Mutating a nanobody against a thioredoxin family protein

The target is a thioredoxin family protein from Cognatishimia, possibly a single domain of it.

Target sequence: MNRRDFMLLTAAVSTVPALGYASVDYTKGLIEKHLAAGDTVYVDFKTDWCSTCRAMARRLDVLREENPAYDKHIVFIDVDFDRWGGSSLTKKWNVPSRSTHIVLKGDQELGRVYAKSSARAIGGLLDIALEAATATS

Starting nanobody sequence: QVQLVESGGGLVQAGGTLKLSCAASGSISGINPMAWYRQAPGKQRELVASIFSNGLTLYADSVKGRFTISKDNAENTLYLRMNSLKPEDTAVYYCKAIGFTPYDADTYWGQGTQVTVSS

The site spans a helical face from R120 to T134, neighbouring strand residues including Q108 to Y114, the loop residue K116 and the tail, A135 to S137. Numbering is sequential along each chain rather than by an antibody scheme, and every mutation is in the binder. All structures and changes in binding are computed, not measured in the lab.

1. What does P102V do to the binder's predicted affinity? It raises it. This CDR3 residue hydrogen bonds to target K116 through its backbone both as proline and as valine, so the contacts do not explain the gain. P102V is carried forward.

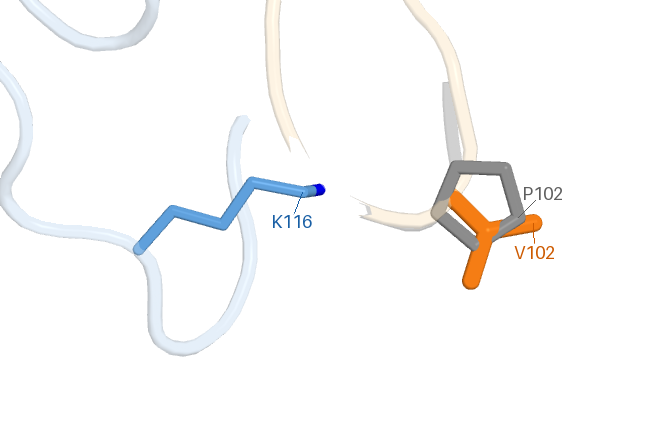
P102V beside target K116, with the old side chain gray, the new one orange and target residues blue. Throughout, dashed lines are the polar contacts of just the one model drawn; the text follows the consensus of the predictions, so the two can differ.

2. Is it true that A35E/L56F/T57I/L58N binds more poorly than the best design so far? Yes, much more poorly in the prediction, which finds no reliable pose. L58 in CDR2 had rested against target A132, A135 and T136, and asparagine is less suited to such packing. A35E may also bring a repelling charge toward target E131. Neither can be singled out.

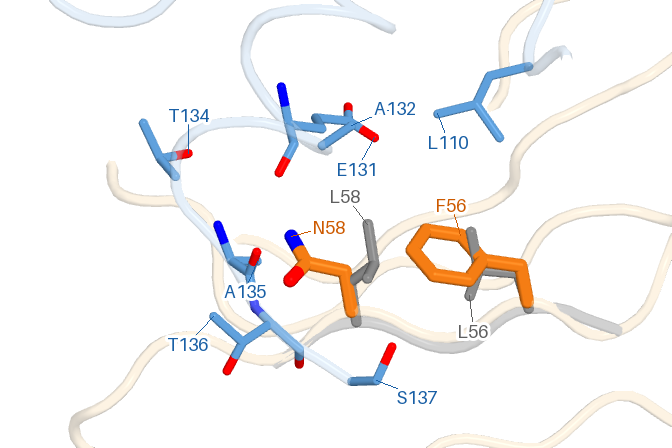
L58N and L56F laid onto the earlier pose, near target L110, A132, A135 and T136.

3. Would S50L/T57V/Y59R/A105S bind better or worse than the best design so far? Far worse, as modelled, and its placement is uncertain. Leucine cannot make the hydrogen bond from S50 in CDR2 to target E131, which is one possible cause. Y59's backbone bond to target T136 and A105's packing on target A121 could also be disturbed.

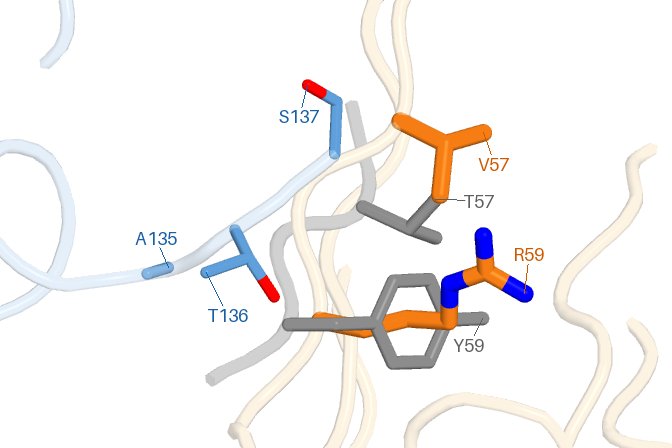
Y59R and T57V beside target A135, T136 and S137.

4. Should A35M bind worse than the best design so far? Yes, predicted binding falls sharply and no dependable pose emerges. A35 in CDR1 only grazes target E131. Methionine adds bulk without charge, suggesting that there is little room here.

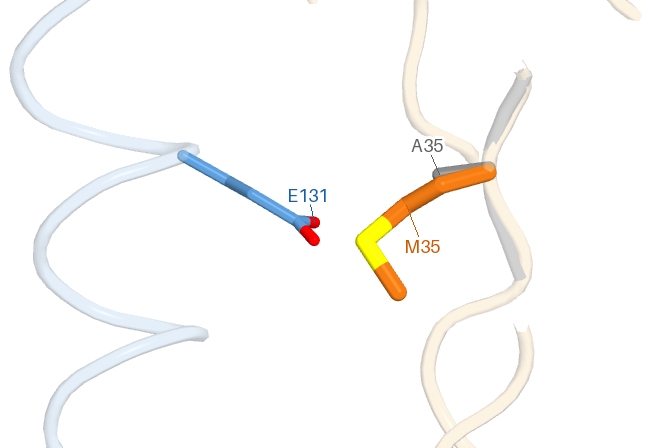
A35M laid onto the earlier pose, near target E131.

5. Would swapping in N54I improve the best design so far? No, predicted binding is about the same. This CDR2 residue trades a hydrogen bond to target Q108 for packing against it, so either contact seems acceptable. Asparagine stays for now.

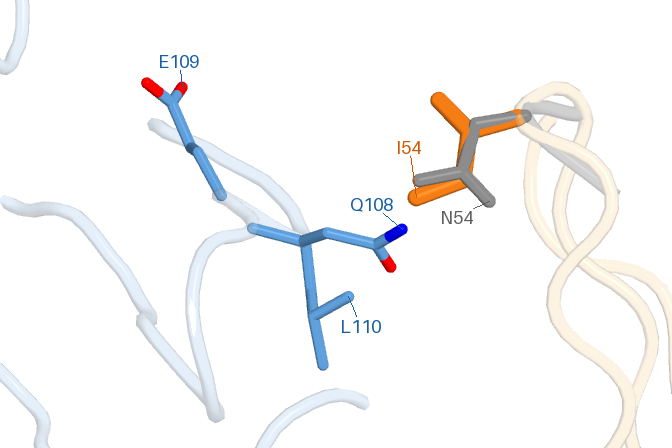
N54I beside target Q108, E109 and L110.

6. Does S50R/L58F/T101I/D104G help, hurt or make no difference? It hurts predicted binding badly, leaving the pose unresolved. Glycine removes the carboxylate with which D104 in CDR3 bonded to target S118 and R120. Arginine could in principle pair with target E131, but may be too long to replace serine. The mutations cannot be judged separately.

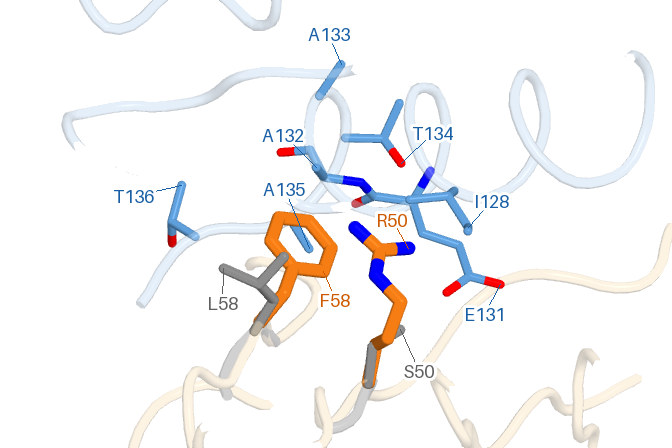
L58F and S50R laid onto the earlier pose, near target I128, E131, A132 and T136.

7. What does K96N do to predicted affinity? It lowers it greatly, and no convincing pose remains. K96, at the base of CDR3, formed a salt bridge with target E131. Asparagine is shorter and neutral, so it probably leaves that acid without a countercharge.

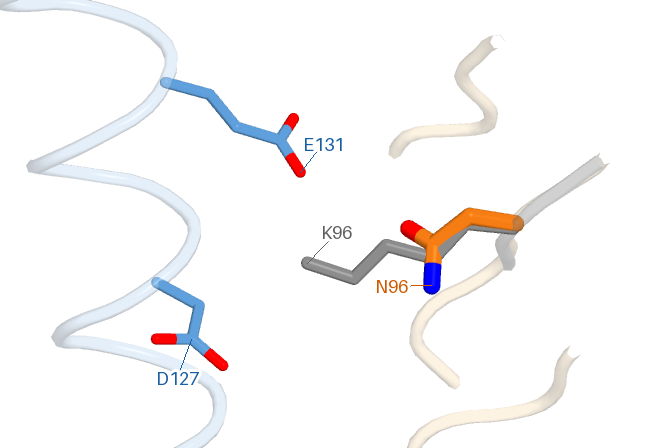
K96N laid onto the earlier pose, near target D127 and E131.

8. Is it true that L58K binds more strongly than the best design so far? No, it is predicted to bind far more weakly, with no settled pose. Leucine covered target A132, A135 and T136. A charged side chain is presumably a poor match for this largely nonpolar patch.

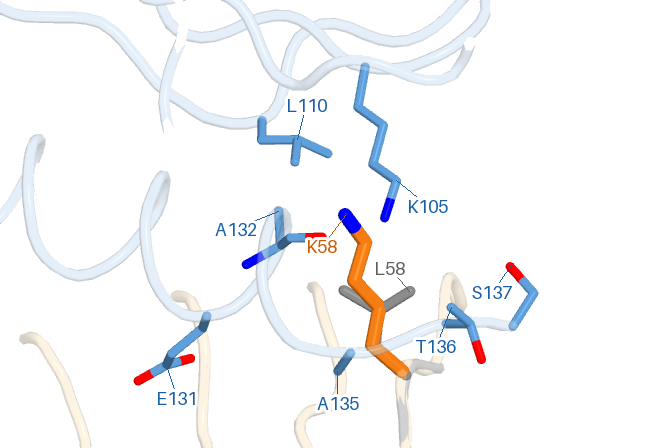
L58K laid onto the earlier pose, near target K105, A132, A135 and T136.

9. Is Y59N expected to bind better or worse than the best design so far? Much worse. The backbone hydrogen bond between this CDR2 residue and the backbone of target T136 survives, so the contacts do not account for the drop. The tyrosine ring may support the nanobody's own structure.

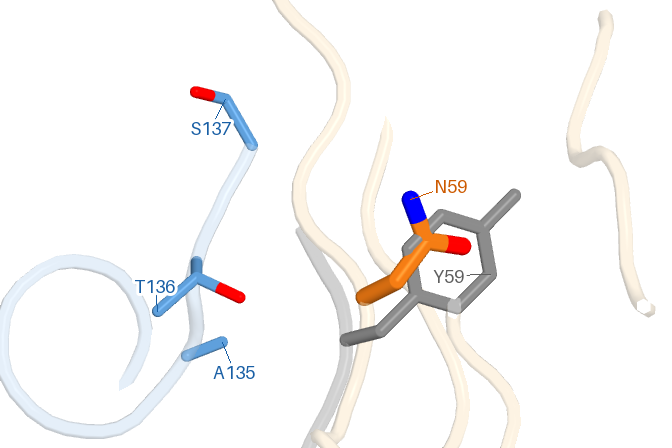
Y59N beside target A135, T136 and S137.

10. Should I98L bind worse than the best design so far? Yes, far worse by prediction, and without a trustworthy pose. I98 in CDR3 packed against target I128. Leucine is similarly hydrophobic but branches farther from the backbone, a shape that may fit badly among the present neighbours.

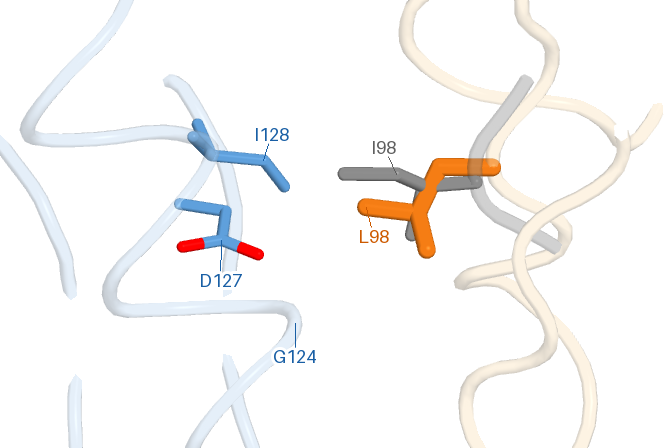
I98L beside target G124, D127 and I128.

11. Would swapping in P33N improve the best design so far? Yes, computed binding improves. Proline in CDR1 lay against target I128, whereas asparagine hydrogen bonds to target E131. The binder's N32 also gains a bond to the backbone of target L110, while L56 now packs on target L110 and F100 on target L125. The benefit may come from the new polar contact or from this wider settling. P33N is kept.

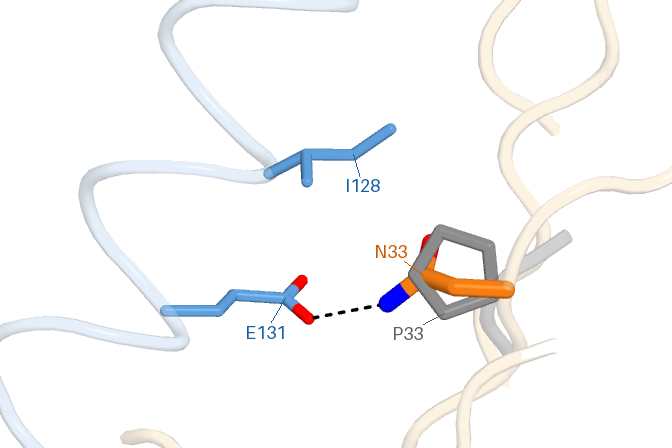
P33N beside target I128 and E131.

12. Does N54I/I98L/G99Y/F100L help, hurt or make no difference? It helps predicted binding. I54 packs against target Q108, and L98 shifts from target I128 to G124. L100 keeps only target L125 from phenylalanine's broader patch, and Y99 makes no lasting contact. The binder also loses hydrogen bonds to target K116 and S118, so the contacts hardly explain the gain. I98L, harmful alone earlier, evidently depends on its surroundings. All four mutations are carried forward.

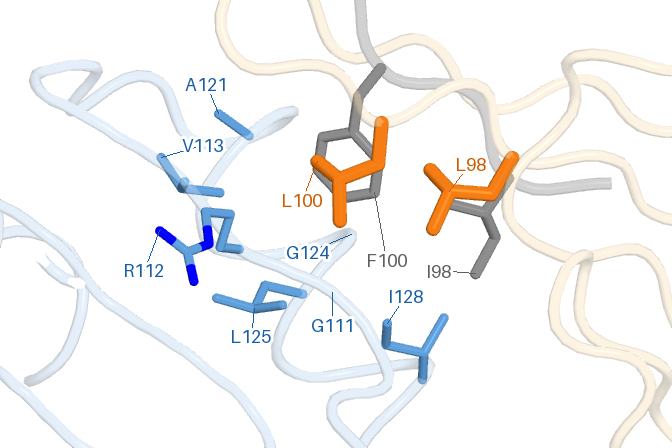
F100L and I98L near target V113, G124, L125 and I128.

13. What does S50D/F52L/D104N/A105V do to predicted affinity? It lowers it steeply, and the binder cannot be placed with confidence. Aspartate puts a negative charge where serine bonded to target E131, and F52L removes a CDR2 ring that lay on target L110 and I128. Either could contribute, as could the mutations near target R120.

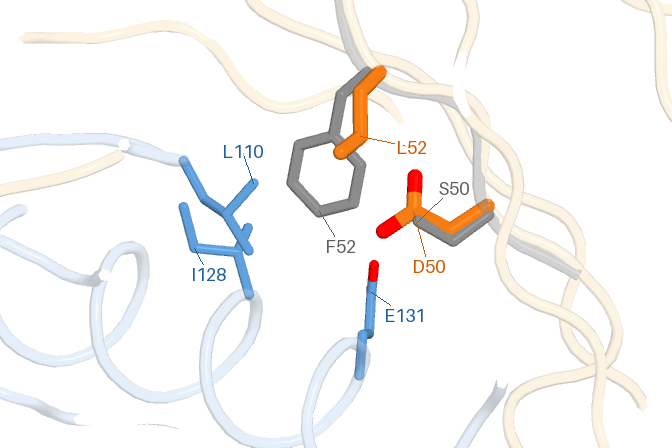
F52L and S50D laid onto the earlier pose, near target L110, I128 and E131.

14. Is it true that A35R/F52H/Y59W/A105R binds more poorly than the best design so far? Yes, the predicted loss is large and no pose is reliable. Arginine may crowd position 35, as methionine seemed to, and at 105 it brings positive charge toward target R120. Histidine also offers target L110 and I128 a more polar ring. The cause remains open.

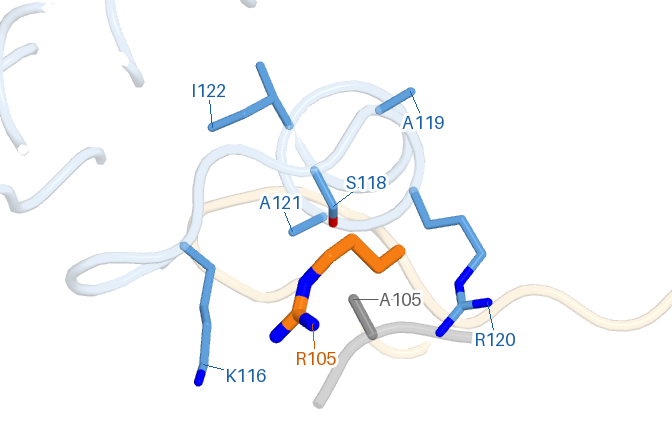
A105R laid onto the earlier pose, near target K116, R120 and A121.

15. Would N32F bind better or worse than the best design so far? Much worse, according to the prediction. Asparagine in CDR1 bonded to the backbone of target L110, while phenylalanine finds no stable partner. The binder's L100 and A105 also lose their packing on target L125 and A121, suggesting that in this background the disturbance spreads to CDR3.

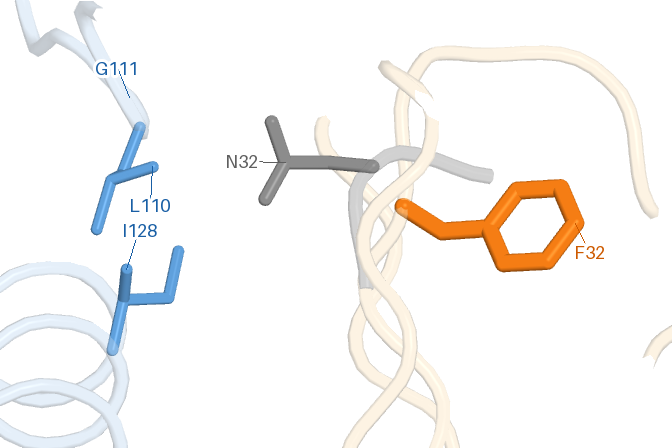
N32F near target L110, G111 and I128.

16. Should N32F/T57I/V102P/D106T bind worse than the best design so far? No, it is predicted to bind better. The restored P102 packs on target R112 and forms a backbone hydrogen bond with target Y114. T106 replaces a salt bridge to target R120 with a hydrogen bond, and I57 only brushes the tail. F52 extends its packing to target E131 and A132, and I54 to target L110, although N33 loses its bond to target E131. F32 still has no steady partner, so the other mutations apparently offset its cost, though none can take sole credit. All four are kept.

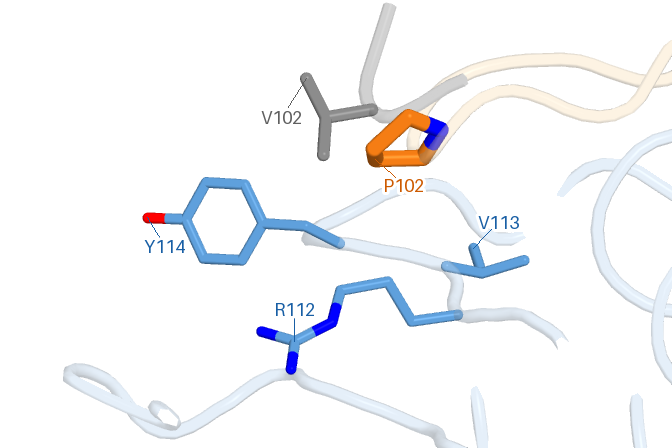
V102P beside target R112, V113 and Y114.

17. Would swapping in S50V/F52G/Y103R/A105L improve the best design so far? No, it is a major predicted setback, and the binder adopts a different pose. V50 touches target E131 without a hydrogen bond, and G52 loses the ring's packing. R103 leaves target Y114 and K116 for K72, while L105 lies on target H73, L130 and T134. Losing several anchors together plausibly causes the move.

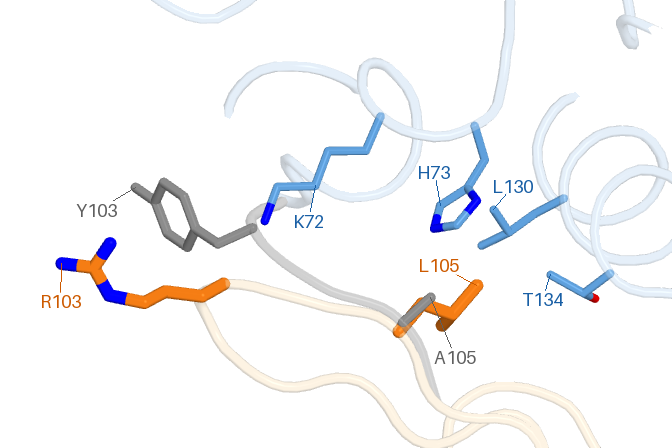
A105L and Y103R near target K72, H73, L130 and T134, with the old binder laid onto the new pose.

18. Does A105D help, hurt or make no difference? It greatly hurts predicted binding. Alanine bonded to target R120 through its backbone, while aspartate forms salt bridges with target K116 and R120. F32 gains packing too, but F52 loses contact with target L110, E131 and A132. The new charge pairs may draw the binder away from a better overall fit.

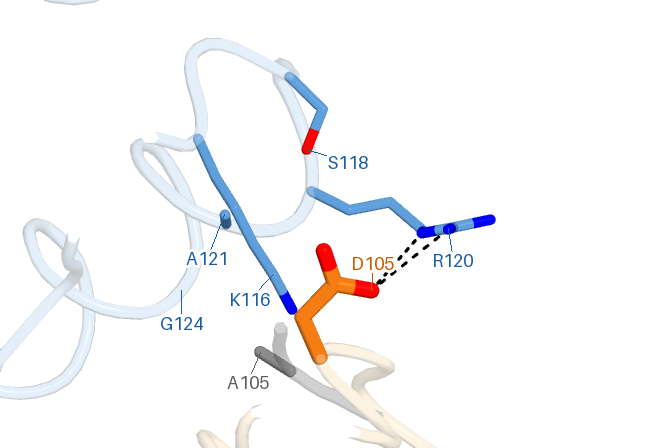
A105D beside target K116, R120 and A121.

The best design overall is mutant 16, which carries N32F/P33N/N54I/T57I/I98L/G99Y/F100L/D106T, with position 102 back to proline. It is predicted to bind far better than the starting nanobody, and its modelled interface is confident.

Final sequence: QVQLVESGGGLVQAGGTLKLSCAASGSISGIFNMAWYRQAPGKQRELVASIFSIGLILYADSVKGRFTISKDNAENTLYLRMNSLKPEDTAVYYCKALYLTPYDATTYWGQGTQVTVSS

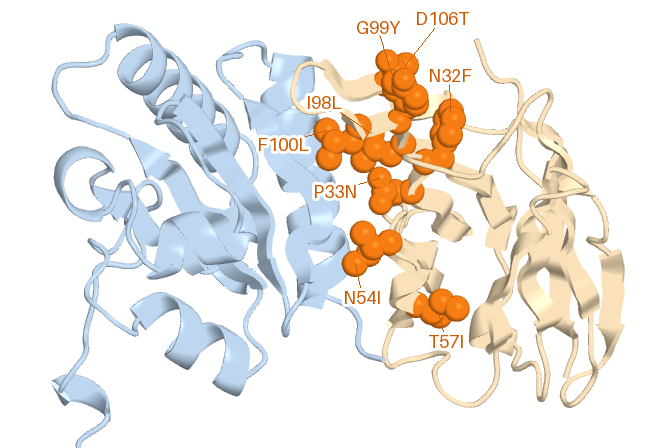
The final complex, with the target pale blue, the binder pale orange and side chains that differ from the start as orange spheres.

The predictions favor a binder that meets target E131 with a positive charge, K96, and hydrogen bond donors, Y37 and S50. Around these, they favor hydrophobic side chains: F52 over target L110 and I128, L58 against target A132 and the tail, and L98 and L100 along the helix. Tyrosine is preferred at 59, even though the contact there is through the backbone. In CDR3, P102 and Y103 lie against the target from R112 to K116, while D104, A105 and T106 engage target R120. Position 54 accepts either a polar or a nonpolar residue.

The predictions argue against bulk at 35, lysine at 58, losing the charge at 96 and aspartate at 105, despite its salt bridges. Replacements at 50 and 52 appear only in poorly performing combinations, so the case for keeping those residues is less direct. I98L and N32F are each unfavorable alone yet belong to the best design, so they are best judged together with the mutations that accompany them.